Biochemist: The target is a HicB family protein from Stenomitos frigidus, possibly a single domain of it: MDLTIELEQEEDGRWLAEVVDLPGVLVYGQSREDAVVRVKALALRVLADRLEQGESVAEFDHVAFLAA

The starting design is a nanobody, with both chains numbered sequentially: QVQLVESGGGVVQPGRSLRLSCAASGSISILLGLGWYRQAPGKQRELVASIDILLPRINYADSVKGRFTISRDNSKNTMYLQMNSLKPEDTAVYYCYAEALVKDSGGDYSYYEYWGQGTQVTVSS

Computed backbone of the complex, before any changes:
């Protein structure tokens, strides 16, 4: 499973990071690097929740984060 | 629905202490962060203290380091801000803040930011 991270700096200076392949997986960070680490952590928690709920896991043989 | 309710504000003399509480109700699927912000008249809202749940760490604004302590009690779903050695410059409306994912009935997540109504803290002689 390849997960694409998109980044945008907001007007207030915060960085928004989103994993576009996972609906709703986005966070803010105080820096670009902070937002990336936070969104990766969140994405892994969401994937773990999906596995715990019995969703298909065929794509979970590997997980890779890709820059947009 | 997630709701945040602050309490514990008031008027105190300089050098005294207050403890703010923020009670949360409702369902959260993944808690991401908690914090306290404040806004003085004519100024922008500023971060006071925060807890990052994803990357366990606590942050404080430089102006409050050593005087304020953020904490949480998971059993009561409550966050606290202990404010010691209060100064007139700490006068502001204090807001509790949470960011979270909430899972809908279809299994999809949505990102939300939650704010309390605010509680007034006034430090004056």
């Amino acid at each position: 499973m390849d997960l694409t991270i998109e980044l945008e700096q907001e007007e207030d200076g915060r960085w928004l990071a989103e994993v576009v392949d996972l609906p709703g997986v986005l966070v803010y960070g105080q820096s670009r690097e902070d937002a990336v680490v936070r969104v990766k952590a969140l994405a892994l928690r969401v994937l773990a929740d999906r596995l715990e709920q019995g969703e298909s896991v065929a794509e979970f043989d590997h997980v890779a984060f890709l820059a947009a | 629905q997630v709701q945040l309710v602050e309490s514990g504000g008031g008027v105190v003399q300089p050098g005294r202490s207050l403890r703010l509480s923020c009670a949360a109700s409702g369902s959260i699927s993944i808690l991401l962060g908690l914090g306290w912000y404040r806004q003085a008249p004519g100024k922008q809202r500023e971060l006071v203290a925060s807890i990052d749940i994803l990357l366990p760490r606590i942050n404080y604004a430089d102006s409050v380091k050593g005087r304020f302590t953020i904490s949480r009690d998971n059993s009561k779903n409550t966050m606290y801000l202990q404010m010691n050695s209060l100064k007139p410059e700490d006068t502001a409306v204090y807001y509790c803040y949470a960011e979270a994912l909430v899972k809908d009935s279809g299994g999809d997540y949505s990102y939300y930011e939650y704010w309390g109504q605010g509680t007034q803290v006034t430090v004056s002689s």

How does it sit?

Structural biologist: Its loops cover a target helix. In CDR1, Ile30 and Leu32 meet the target's Leu42, while Leu54 and Leu55 of CDR2 lie along the target's Val37 to Arg45. The binder's Asp52 and Glu99 pair with target Arg38, and its Arg57 with target Asp34. CDR3 spreads from the target's Asp49 to a strand carrying Leu26. These structures, and every change in binding, are computed rather than measured.

Biochemist: Should I expect L55Y/E113Q, as a first step, to leave binding intact or change it?

Structural biologist: Change it, for the worse, and no reliable pose emerges. Leu55 rests on the target's Val37 and Arg38, where tyrosine may be too bulky. In CDR3, glutamine gives up the charge that pairs Glu113 with target Arg14. Either could be responsible.

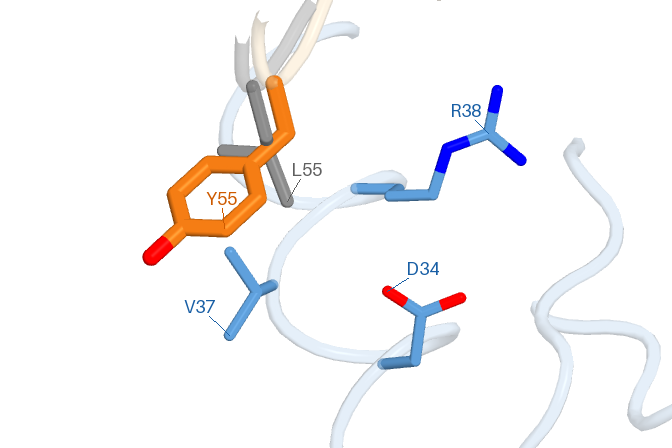
L55Y near target Asp34, Val37 and Arg38, with the old side chain gray, the new one orange and target residues blue. The close-ups each come from a single predicted structure, whose polar contacts are dashed; the discussion ignores those that don't recur across predictions.

Biochemist: Would I30F/Y111I bind less well than the best design so far?

Structural biologist: Yes, less well by prediction, with an uncertain placement. Ile30 fits against the target's Leu42 and Arg45, and Tyr111 covers target Leu26 and Tyr28. Adding a ring at one site and removing one at the other may spoil either fit.

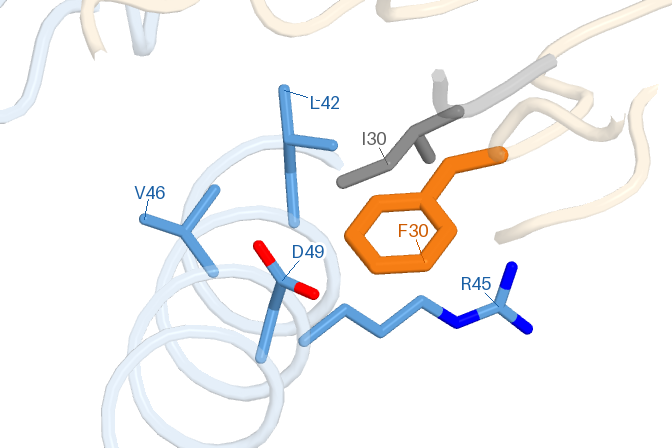
I30F near target Leu42, Arg45, Val46 and Asp49.

Biochemist: Does D52I/L55P weaken predicted binding?

Structural biologist: Yes, and the pose becomes doubtful. Isoleucine cannot replace Asp52's salt bridge to target Arg38, while proline shortens the neighboring Leu55 side chain and constrains the CDR2 backbone.

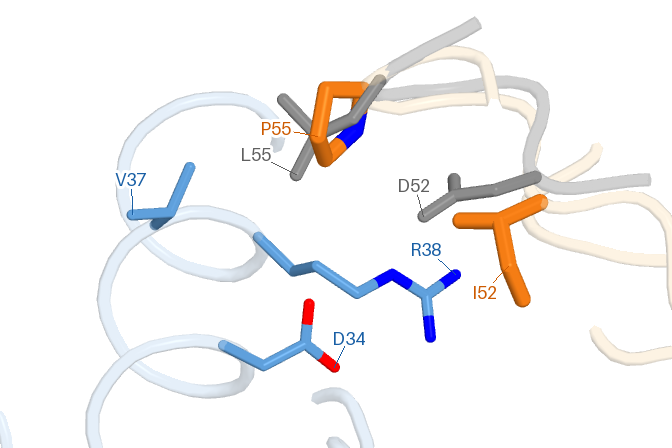
D52I/L55P near target Asp34, Val37 and Arg38.

Biochemist: Is the binder improved by L101F/Y109L?

Structural biologist: It appears not; predicted binding worsens, with no dependable complex. In CDR3, Leu101 touches target Leu42, and Tyr109 lies on target Val46 while hydrogen bonding to target Asp49. Leucine lacks tyrosine's hydroxyl, and phenylalanine needs more room at 101.

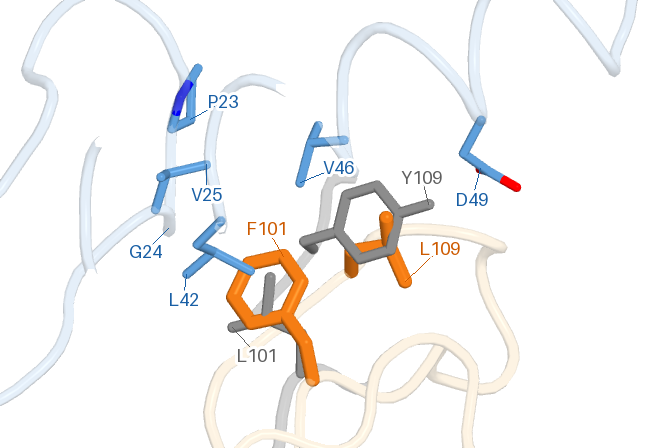
L101F/Y109L near target Gly24, Leu42, Val46 and Asp49.

Biochemist: Before I put L32D/E113W on the order sheet, does it hurt binding?

Structural biologist: Yes, predicted binding suffers, and the pose is unresolved. Leu32 contacts target Leu42 and makes a backbone hydrogen bond to target Arg38. Aspartate would bring charge against that leucine, probably at a desolvation cost, while tryptophan cannot form Glu113's salt bridge.

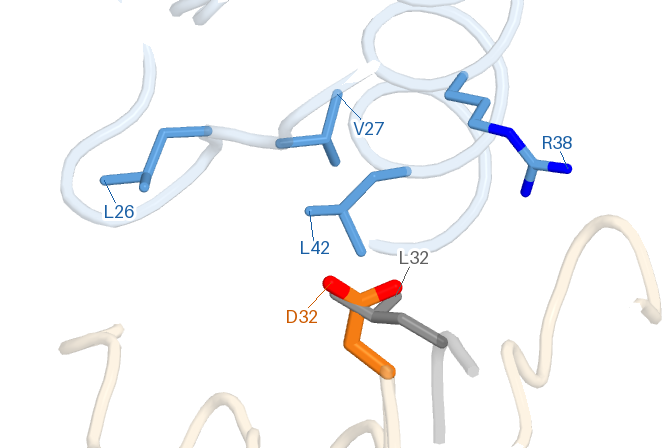
L32D near target Val27, Arg38 and Leu42.

Biochemist: Would L55E/L101Y be a gain or a loss?

Structural biologist: A large predicted loss, without a trustworthy pose. Both leucines face hydrophobic partners, the target's Val37 and Leu42 respectively. A carboxylate and a bulky phenol are plausibly poor substitutes, even with target Arg38 near the glutamate.

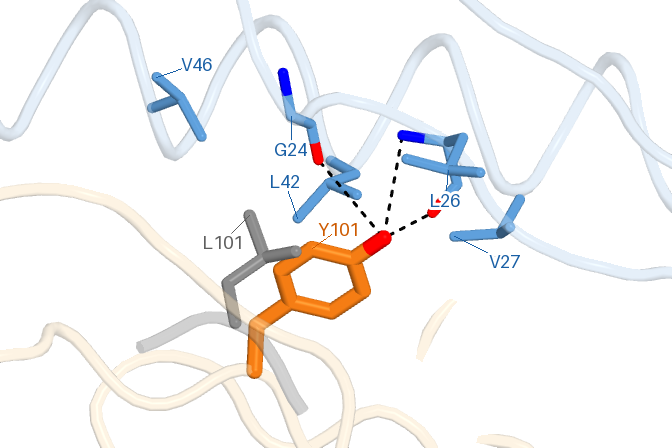
L101Y near target Gly24, Leu26, Leu42 and Val46.

Biochemist: Should I expect L55G/Y109L to change binding?

Structural biologist: Yes, much for the worse, and the binder cannot be placed reliably. Glycine removes the side chain covering target Val37, and leucine again forfeits the hydrogen bond to target Asp49. Weakening both ends of the helix contact may explain the size of the drop.

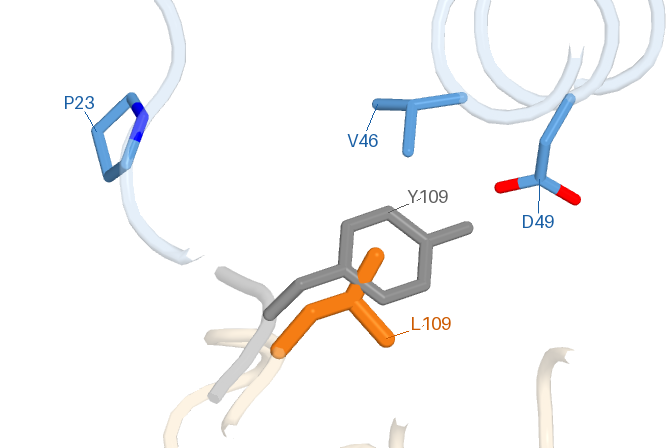
Y109L near target Pro23, Val46 and Asp49.

Biochemist: Would I53D/K103R bind less well than the best design so far?

Structural biologist: No, it is predicted to bind better, so both mutations carry forward. In CDR3, Lys103 pairs with target Asp49; the longer arginine instead lies against the target's Gln53 and pairs with its Glu55. In CDR2, residue 53 only grazes target Arg45 before and after, though aspartate offers a complementary charge. Their contributions can't be separated.

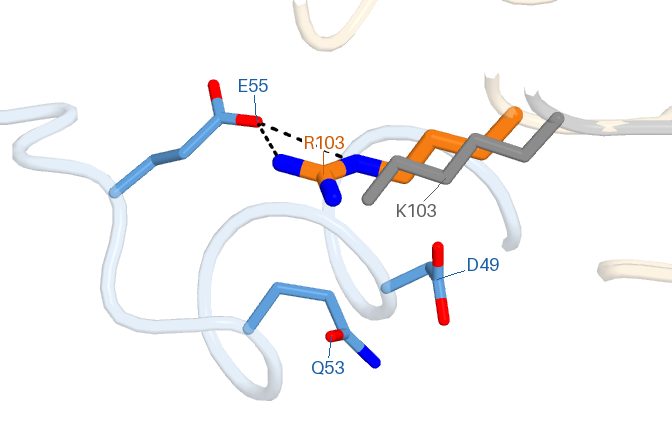
K103R near target Asp49, Gln53 and Glu55.

Biochemist: Does L101F/G107N bind less well than that new design?

Structural biologist: Yes, far less well in the prediction, with no credible pose. Phenylalanine may again crowd Leu101's site on target Leu42. Gly107 hardly reaches target Glu55, but replacing a glycine could restrict how CDR3 bends.

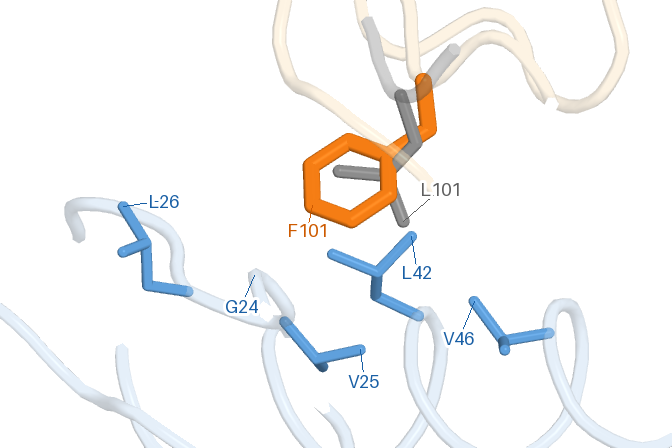
L101F near target Gly24, Leu26, Leu42 and Val46.

Biochemist: Is the binder improved by L54K/E99D?

Structural biologist: It appears not; predicted binding worsens. Leu54 spans the target's Arg38, Leu42 and Arg45, whereas lysine keeps only Arg45 and brings positive charge to a positive surface. Asp99 preserves the salt bridge to target Arg38, so I suspect the lysine. New contacts elsewhere, including a backbone hydrogen bond from Leu31 to target Arg45, don't compensate.

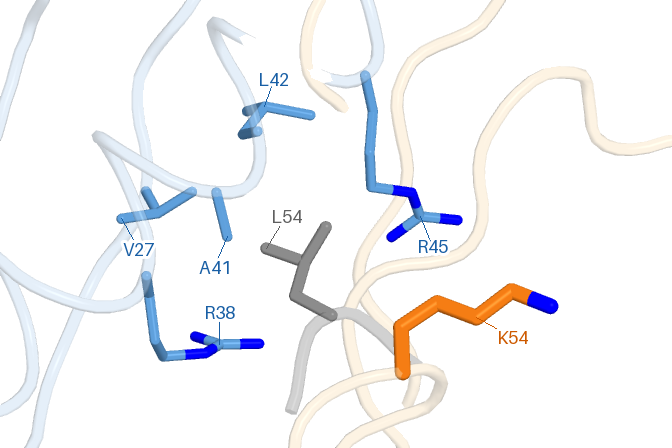
L54K near target Arg38, Ala41, Leu42 and Arg45.

Biochemist: Before I order S29T/P56N, does it hurt binding?

Structural biologist: No, it is predicted to help, and this becomes the best design so far. Residue 29 in CDR1 just brushes target Asp49 either way, and residue 56 in CDR2 has no persistent partner. Arg103 switches its salt bridge from target Glu55 to target Asp49, but the contacts don't really explain the gain.

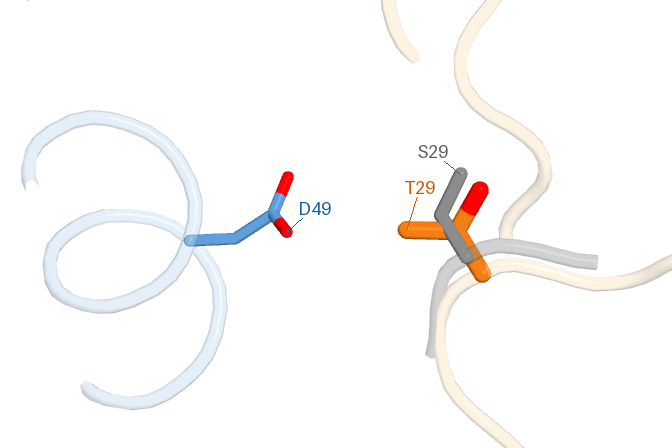
S29T near target Asp49.

Biochemist: Would L55F alone be a gain or a loss?

Structural biologist: A predicted loss. The ring keeps leucine's contacts with the target's Val37 and Arg38 and adds its Ala41. However, a backbone hydrogen bond that Asp53 now makes to target Arg45 disappears. The extra bulk may displace CDR2, so touching more of the target need not help.

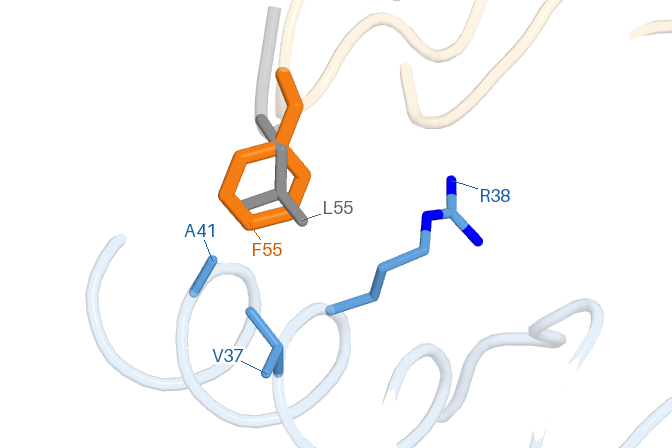
L55F near target Val37, Arg38 and Ala41.

Biochemist: Should I expect L32I to leave binding intact or change it?

Structural biologist: Change it, for the better, and the mutation stays. Isoleucine keeps the contacts Leu32 now has with the target's Val27 and Leu42, but loses the backbone hydrogen bond to target Arg38. The salt bridges of Glu99 and Glu113 also go, as does Tyr111's contact with target Tyr28. The branched side chain may fit better, though the contacts alone don't account for the gain.

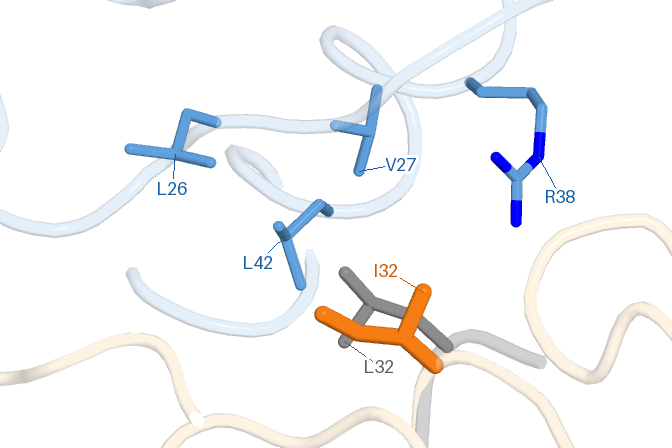
L32I near target Leu26, Val27, Arg38 and Leu42.

Biochemist: Would T29A/Y109E bind less well than the best design so far?

Structural biologist: Yes, that is the prediction. Tyr109 lies across the target's Val46, Asp49 and Arg50, hydrogen bonding to the aspartate. Glutamate gains a salt bridge to that arginine, but loses the packing and sits near the aspartate's like charge. Alanine drops Thr29's faint contact, while Arg103 leaves target Gln53 and approaches the positive target Arg50.

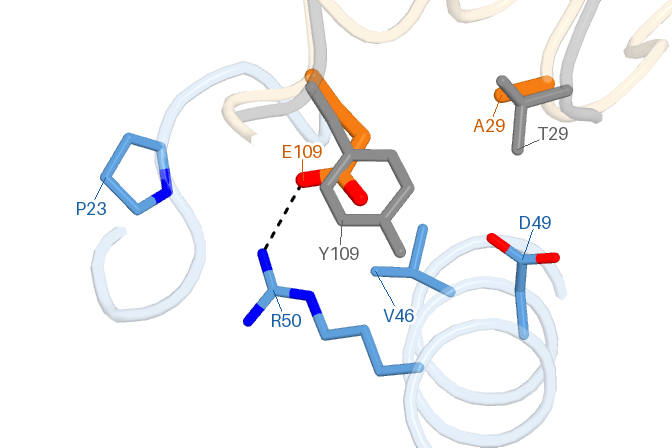
T29A/Y109E near target Val46, Asp49 and Arg50.

Biochemist: Does L54Y/L101K lower predicted binding?

Structural biologist: Yes, sharply, leaving no convincing pose. Both leucines converge on target Leu42, and Leu54's backbone now hydrogen bonds to target Arg45. Tyrosine may overfill that space, while lysine would bring charge into a hydrophobic contact.

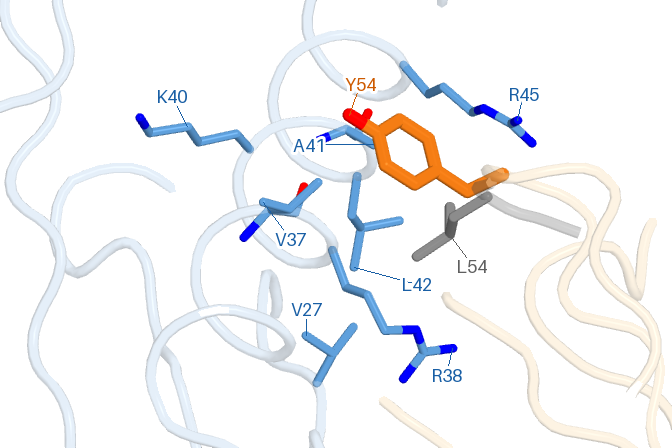
L54Y laid onto the earlier design's pose, near target Arg38, Ala41, Leu42 and Arg45.

Biochemist: Is the binder improved by L101I/Y111R?

Structural biologist: It appears so from the prediction, and both are kept. Ile101 retains target Leu42, Arg111 retains target Leu26, and each adds target Gly24. Arginine's long stem can pack much as a hydrophobic side chain does. Thr29 settles onto target Asp49 and Tyr109 hydrogen bonds to the backbone of target Arg50, though Ile32 leaves target Val27. CDR3 may sit more snugly, but neither mutation alone can take the credit.

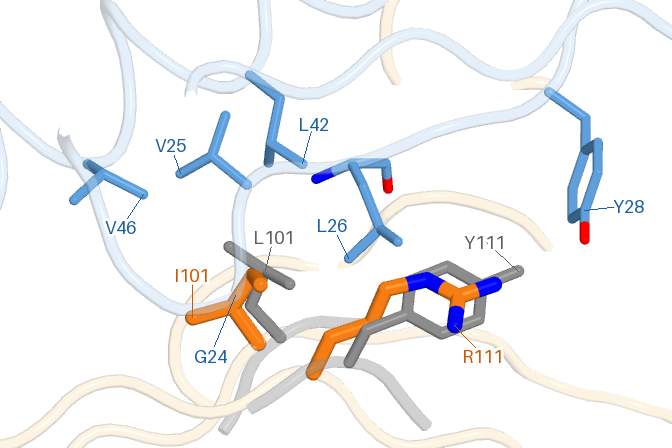
L101I/Y111R near target Gly24, Leu26, Tyr28 and Leu42.

Biochemist: Before I order L54Q/Y109R, does it hurt binding?

Structural biologist: Yes, predicted binding suffers badly, and the pose is unreliable. Glutamine puts a polar amide where Leu54 meets target Leu42. Arginine could in principle pair with target Asp49, but it lacks Tyr109's ring and might be repelled by target Arg50.

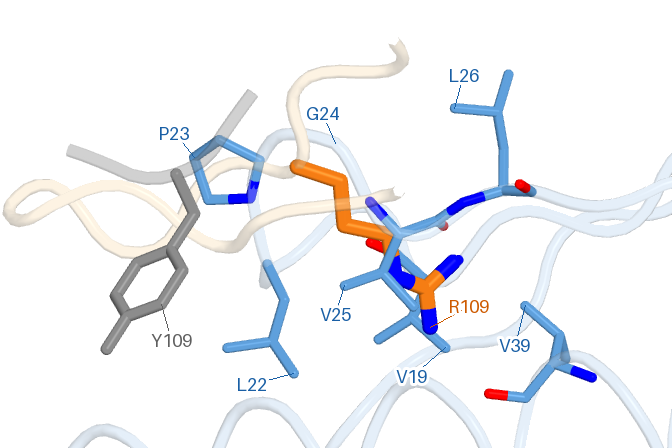
Y109R laid onto the earlier design's pose, near target Leu22, Pro23, Gly24 and Val25.

Biochemist: Would I32F/R103H be a gain or a loss?

Structural biologist: A predicted loss. Phe32 keeps target Leu42 and regains target Val27, but Asp53's salt bridge and Leu54's backbone hydrogen bond to target Arg45 both vanish, suggesting CDR2 shifts. Histidine, shorter and mostly neutral, still touches target Gln53 but loses the salt bridge Arg103 is again making with target Glu55.

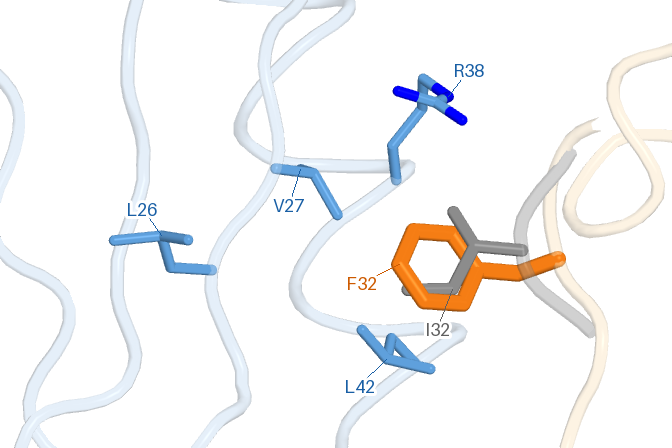
I32F near target Leu26, Val27, Arg38 and Leu42.

Biochemist: Should I expect T29N/R103H to change binding?

Structural biologist: Yes, greatly for the worse. Asn29 adds a hydrogen bond to target Asp49, Ile30 reaches that residue too, and Arg111 bonds to the backbone of target Gly24. Yet His103 again lacks the salt bridge to target Glu55, and Ile101 loses target Gly24. The missing charge is a suspect, but doesn't clearly explain so large a drop.

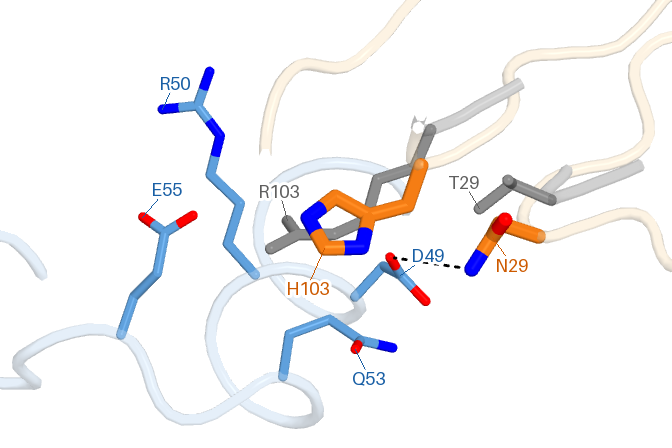
T29N/R103H near target Asp49, Arg50, Gln53 and Glu55.

Biochemist: Which design comes out best overall?

Structural biologist: The one carrying S29T/L32I/I53D/P56N/L101I/K103R/Y111R, predicted to bind far better than the start, with a confidently modelled interface: QVQLVESGGGVVQPGRSLRLSCAASGSITILIGLGWYRQAPGKQRELVASIDDLLNRINYADSVKGRFTISRDNSKNTMYLQMNSLKPEDTAVYYCYAEAIVRDSGGDYSRYEYWGQGTQVTVSS

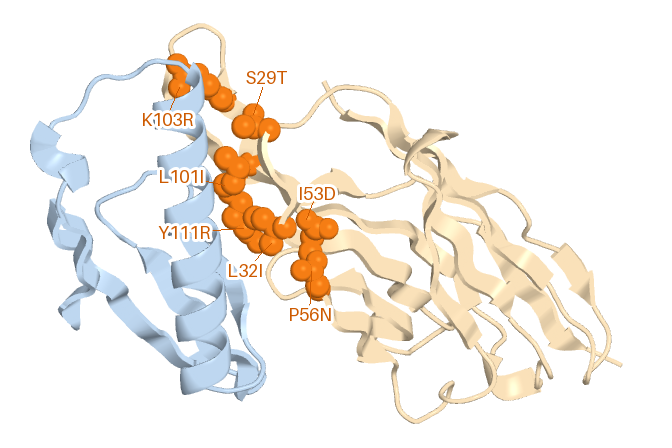
The whole final complex, target pale blue and binder pale orange, with side chains that differ from the start as orange spheres.

Biochemist: So what does this target want from a binder?

Structural biologist: The predictions favor medium-sized aliphatic side chains along its helix: isoleucine at binder positions 30, 32 and 101, and leucine at 54 and 55. Together they cover the target's Val37, Leu42 and Val46 and the stems of its Arg38 and Arg45.

Around that core, they favor complementary charges: Asp52 and Asp53 for the target's Arg38 and Arg45, Arg57 for its Asp34, and Arg103 for its Glu55 or Asp49. Tyr109 supplies both a ring and hydrogen bonding at target Asp49 and Arg50, while Arg111 lies over target Gly24 and Leu26.

They disfavor aromatic or charged replacements in the aliphatic core, losing Tyr109, and histidine at 103. Most of that evidence comes from paired mutations; only the preferences for isoleucine over leucine at 32 and leucine over phenylalanine at 55 are isolated. Both suggest that the shape of a side chain matters more here than simply adding contacts.